# Tuning a nanobody against an antibiotic biosynthesis monooxygenase

The starting design is a nanobody (VHH) of 112 residues, modelled against the helices and neighbouring strands of an antibiotic biosynthesis monooxygenase from Actinomycetes. Every structure and outcome here is computed, and none is measured.

Target sequence: MYTFINRFTVSGDAAEFEGLLGKITEYMSRQPGFRSYKLYRSSNDPKVYVETAEWDDGGSHKQAVGRDGFRALVGPVMKLATAEPGPFELVSQQVG

Starting nanobody: EVQLVESGGGLVQAGGSLRLSCVASGIISDLFWMAWYRQPPGNERDWVATIVDDIIKYADSVKGRFTVSRDNAKNTLYLQMNSLEPEDTATYYCWDYLDQIWGQGTLVTVSS

Numbering runs sequentially along each chain, without an antibody scheme. All three binding loops reach the target. In CDR1, Asp30 pairs with target Arg71, while Phe32 and Trp33 lie against target Val74 and its neighbours. In CDR2, Val52, Ile55 and Lys57 cover the target from Gly75 to Thr82. In CDR3, Tyr97 and Leu98 meet target Val65, and Asp99 pairs with target Lys62.

Each mutant is compared with the best design so far, called the reference.

## Val52→Gly

Val52 in CDR2 rests against target Met78, and glycine removes its side chain. The mutant is a poorer predicted binder. It has no reliable pose to inspect, but a likely cost is the lost nonpolar contact with methionine, perhaps along with a floppier loop.

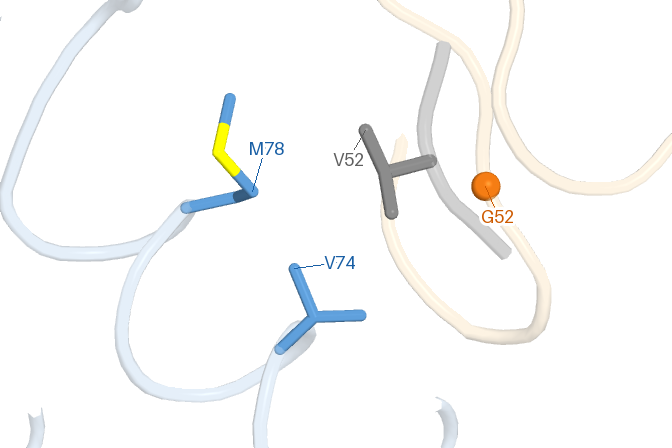
Val52→Gly beside target Val74 and Met78, with the old side chain in gray, the new residue in orange and target residues in blue. Here and below, any dashes link polar atoms that lie close in one sampled model; a bond that most other predictions lack is treated as absent in the text.

## Asp30→Lys

Asp30 in CDR1 forms a salt bridge with target Arg71, and lysine reverses its charge. This mutant underperforms in silico. Its placement on the target is uncertain, though two positive side chains would be expected to repel each other.

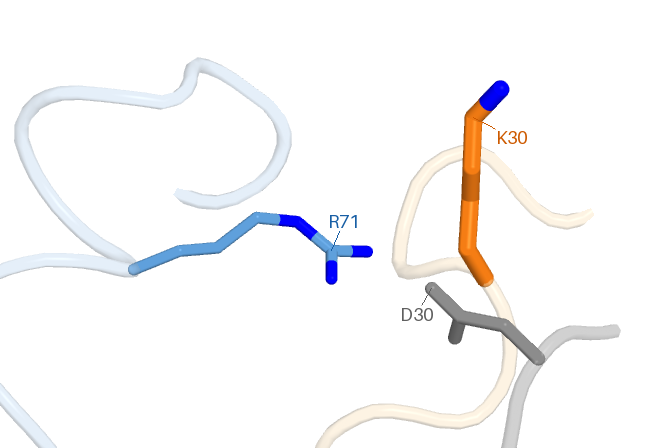
Asp30→Lys beside target Arg71.

## Trp33→Tyr

Trp33 in CDR1 touches target Phe70, Val74 and Met78. Substituting the smaller aromatic ring of tyrosine is predicted to stabilize the complex, and the mutant becomes the reference.

Tyr33 keeps only the Val74 contact, but elsewhere framework Trp47 gains target Thr82 and binder Tyr97 gains target Phe70. The smaller ring may let the rest of the nanobody settle more closely, so a residue's own contacts can be a poor guide to its value.

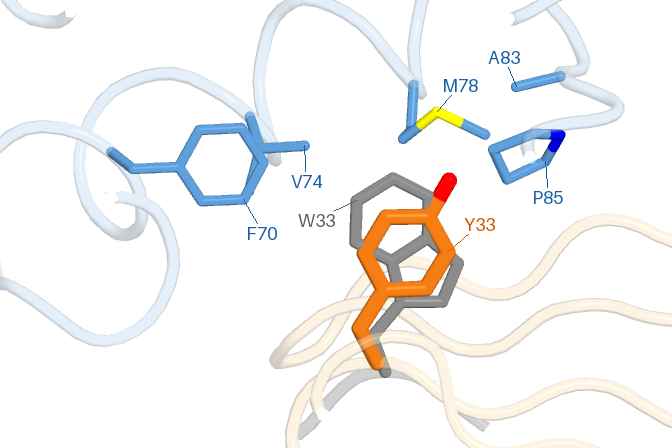
Trp33→Tyr among target Phe70, Val74, Met78, Ala83 and Pro85.

## Lys57→Arg

In the reference, Lys57 of CDR2 donates a hydrogen bond to the backbone of target Met78. Arginine keeps the positive charge. The mutant is a far poorer predicted binder, with no dependable pose. Arginine's broad, flat tip may not fit where lysine's compact amine reaches the backbone.

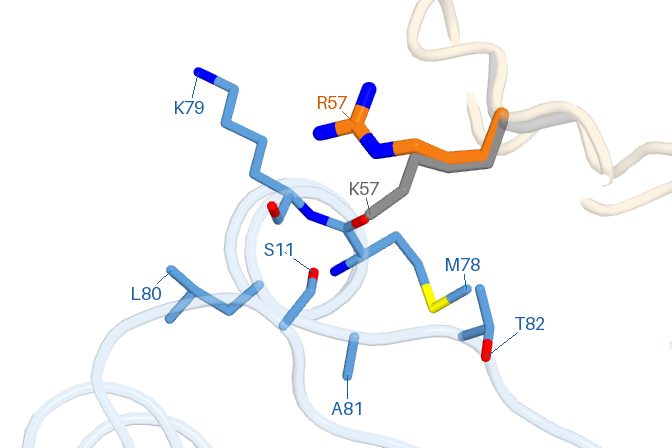
Lys57→Arg laid onto the earlier design's pose, near target Ser11 and Met78 through Thr82.

## Tyr33→Arg

Tyr33 leans on target Val74, and arginine replaces its ring with a long, charged chain. The substitution is predicted to destabilize the complex greatly. No convincing arrangement emerges, plausibly because this nonpolar patch offers little compensation for burying a charge.

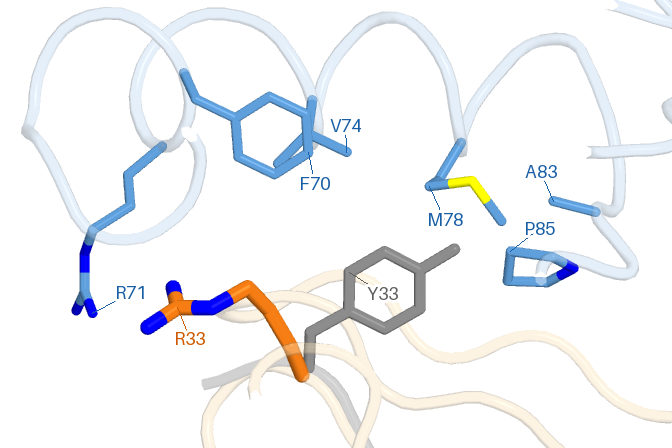
Tyr33→Arg laid onto the earlier design's pose, near target Phe70, Arg71, Val74 and Met78.

## Tyr97→Glu

Tyr97 in CDR3 spans target Phe4 and Pro85 on the strands and Val65 and Phe70 on the helices. With glutamate in its place, the mutant underperforms badly in silico. Its contacts cannot be read with confidence, but a smaller, charged side chain is probably a poor match for such a hydrophobic cluster.

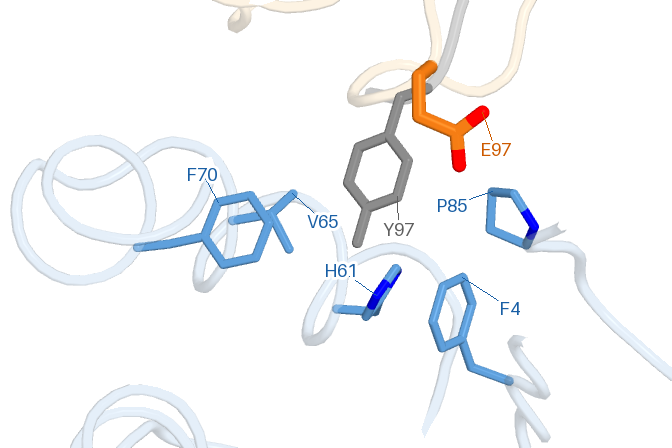
Tyr97→Glu among target Phe4, His61, Val65, Phe70 and Pro85.

## Ile55→Val

Ile55 in CDR2 lies against target Gly75 and Lys79. Valine keeps the branched shape with one carbon fewer. The mutant is a better predicted binder, so Val55 joins Tyr33 in the reference.

Val55 retains both contacts and adds target Met78. A helical glycine lets a partner approach closely, and the shorter side chain may take better advantage of that.

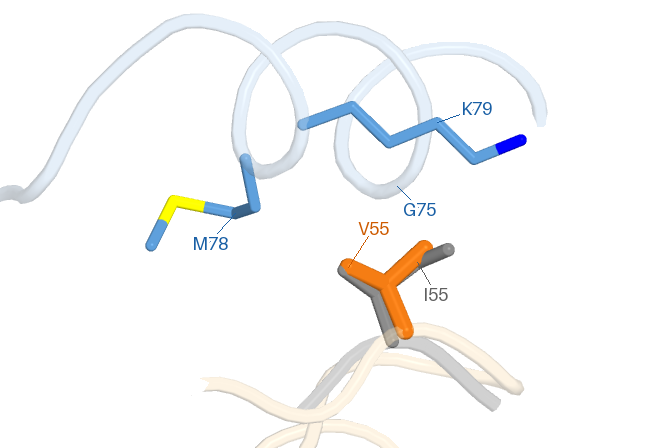
Ile55→Val beside target Gly75, Met78 and Lys79.

## Lys57→Arg alongside Val55

Binder Lys57 now touches target Lys79 as well as bonding to the Met78 backbone. In this setting, arginine is again predicted to destabilize the complex severely, and the pose is unresolved. Seeing this in two backgrounds suggests that lysine's shape matters here, beyond its charge.

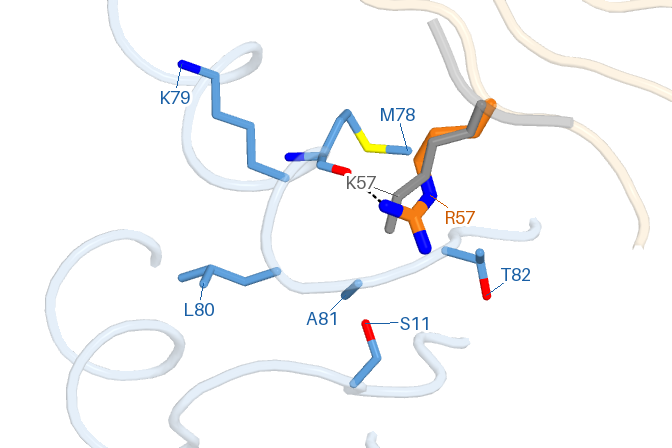
Lys57→Arg near target Ser11 and Met78 through Thr82.

## Asp30→Lys alongside Tyr33 and Val55

Binder Asp30 still pairs with target Arg71 when the charge reversal is repeated. The mutant underperforms the reference in silico. This time the model can be read, and Lys30 makes no lasting contact with the target, consistent with a positive side chain avoiding the arginine.

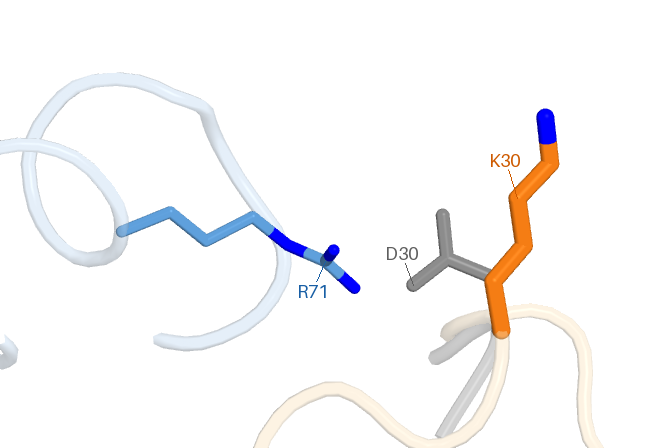
Asp30→Lys with target Arg71.

## Tyr97→Leu

Binder Tyr97 sits among target Phe4, Val65, Phe70 and Pro85, and leucine offers a nonpolar side chain without a ring. The result is a much poorer predicted binder that has no trustworthy pose. Taken with the glutamate result, this suggests that the cluster needs tyrosine's reach or flat aromatic face, and that hydrophobicity alone is insufficient.

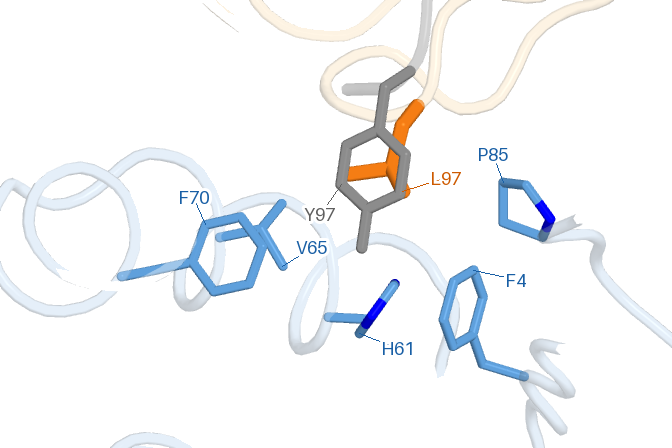
Tyr97→Leu among target Phe4, His61, Val65, Phe70 and Pro85.

## Phe32→Asp

Phe32 in CDR1 rests on target Arg71 and Val74. Aspartate trades its ring for a negative charge near the arginine. This is predicted to destabilize the complex strongly, and the nanobody's position becomes uncertain. Any charge attraction apparently fails to replace a ring that covers both the valine and the arginine side chain.

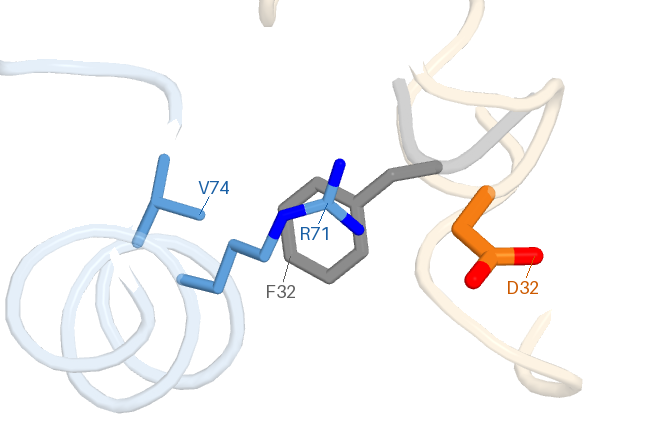
Phe32→Asp beside target Arg71 and Val74.

## Asp99→Tyr

Asp99 in CDR3 makes a salt bridge with target Lys62. With tyrosine there, the mutant is a poorer predicted binder. Tyr99 still lies against the lysine, but that neutral contact seems to be worth less than the charge pair.

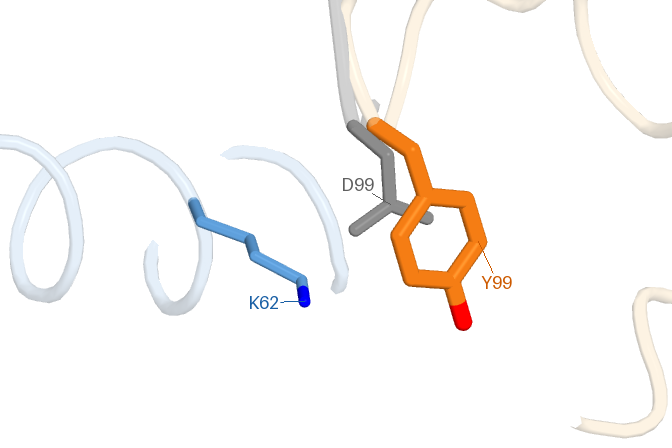
Asp99→Tyr beside target Lys62.

## Val52→Ile

In the reference, binder Val52 touches target Val74 and Met78, and isoleucine lengthens it by one carbon. The mutant underperforms by a wide margin in silico.

Ile52 keeps both contacts, but binder Tyr33 loses its hold on target Val74, which may reflect crowding. Since glycine also fares poorly, this space seems to suit a side chain of about valine's size.

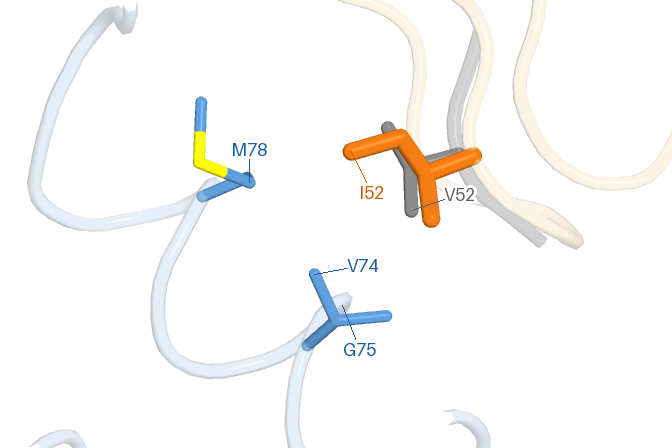
Val52→Ile beside target Val74, Gly75 and Met78.

## Ser29→Asp

Ser29 in CDR1 has no persistent contact with the target. Aspartate adds a second negative charge next to binder Asp30. The mutant outperforms the reference in silico, and Asp29 is carried forward with Tyr33 and Val55.

Asp29 only grazes target Arg71, and Asp30 loses its salt bridge to that residue, so the contacts do not explain the gain. A more negative loop may attract the arginine without any fixed pairing.

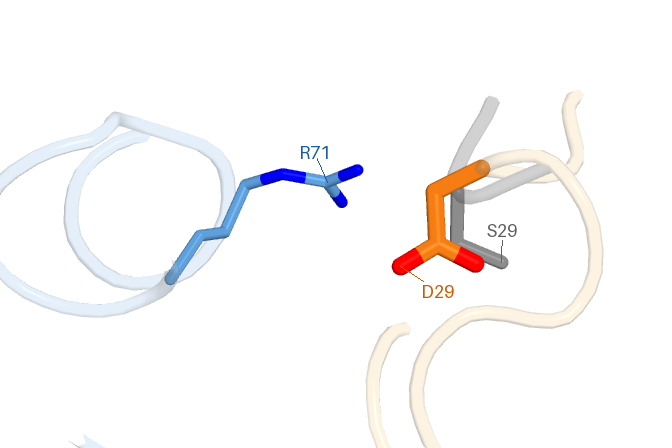
Ser29→Asp near target Arg71.

## Phe32→Gln

Binder Phe32 still covers target Arg71 and Val74. Glutamine is polar, uncharged and longer than aspartate. The substitution gives a far poorer predicted binder with no well-defined pose. Both polar replacements fare badly, which points to the missing ring as the likely cause more than to charge.

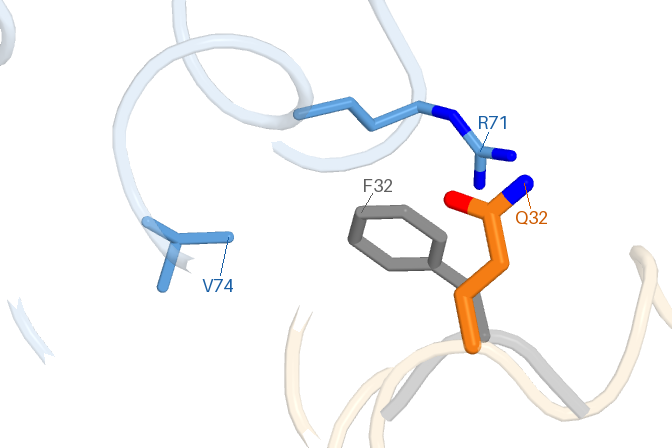
Phe32→Gln laid onto the earlier design's pose, beside target Arg71 and Val74.

## Asp99→Asn

Binder Asp99 pairs with target Lys62, and asparagine keeps its shape while removing the charge. The substitution is predicted to destabilize the complex sharply.

Asn99 touches Lys62 and hydrogen-bonds to it. Elsewhere, binder Leu98 shifts from target Lys62 to Val65, Trp47 leaves target Thr82, and Asp30 regains its bridge to target Arg71. As with tyrosine, a neutral contact seems unable to replace the charge pair, which may help position the whole nanobody.

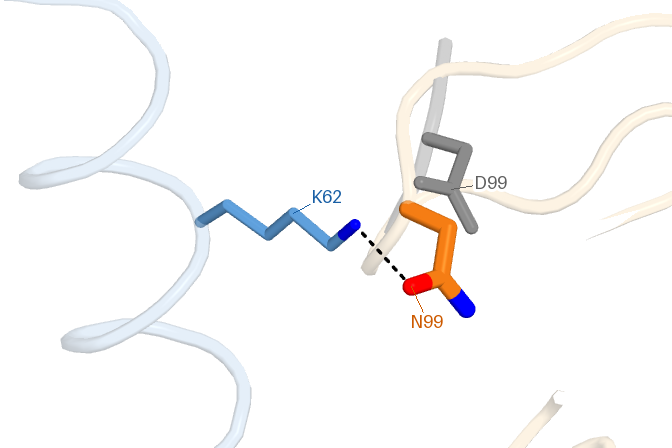
Asp99→Asn beside target Lys62.

## Tyr33→Trp

Binder Tyr33 contacts target Val74, and tryptophan restores the starting residue. The mutant greatly underperforms in silico.

Trp33 reaches target Phe70, Val74 and Pro85, while binder Asp30 regains target Arg71 and Leu98 gains target Val65. However, binder Trp47, Trp95 and Tyr97 lose target Thr82, Pro85 and Phe70, respectively. The larger ring appears to take up surface that its neighbours use to better effect.

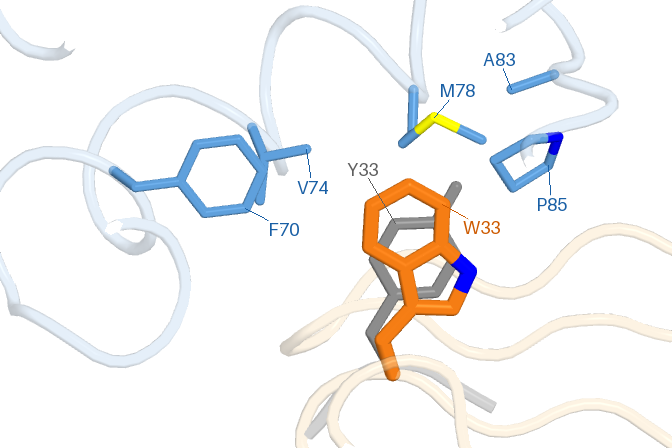
Tyr33→Trp among target Phe70, Val74, Met78, Ala83 and Pro85.

## Ser29→Asp, Trp33→Tyr and Ile55→Val together

The best design overall carries these three substitutions. It is a far better predicted binder than the starting nanobody, although confidence in its modelled interface is only moderate.

Final nanobody: EVQLVESGGGLVQAGGSLRLSCVASGIIDDLFYMAWYRQPPGNERDWVATIVDDVIKYADSVKGRFTVSRDNAKNTLYLQMNSLEPEDTATYYCWDYLDQIWGQGTLVTVSS

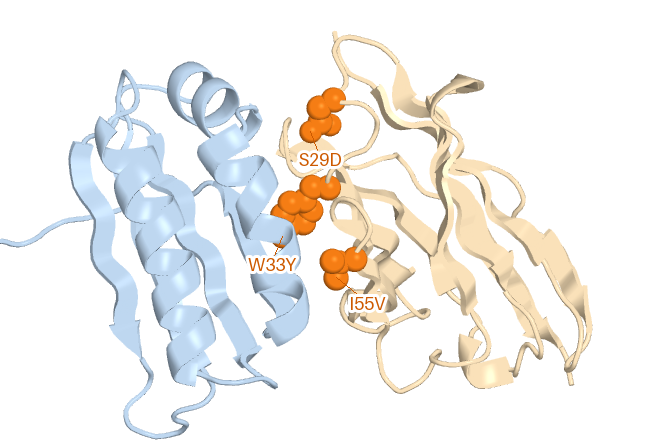
The whole final complex, with the target in pale blue, the binder in pale orange and the side chains that differ from the start as orange spheres.

## What this target wants from a binder

The predictions favor a closely fitted nonpolar centre. On the binder, that means tyrosine at 97 for the target's Phe4, Val65, Phe70 and Pro85 cluster, phenylalanine at 32 over target Arg71 and Val74, and tyrosine at 33 beside Val74. Small, branched valines at 52 and 55 suit the helical surface around target Met78. Binder Trp47, Trp95, Leu98 and Gln100 also touch the target, but no substitution tests them.

Around that centre, the predictions favor a negative charge at binder position 99 for target Lys62, lysine at 57 for the target's Met78 backbone, and acidic residues at 29 and 30 near target Arg71.

They argue against losing the rings at binder positions 32, 33 and 97, neutralizing 99, putting a positive charge at 30 or removing the side chain at 52. They also disfavor extra bulk, even when the chemistry is similar: tryptophan at 33, isoleucine at 52 or 55, and arginine at 57.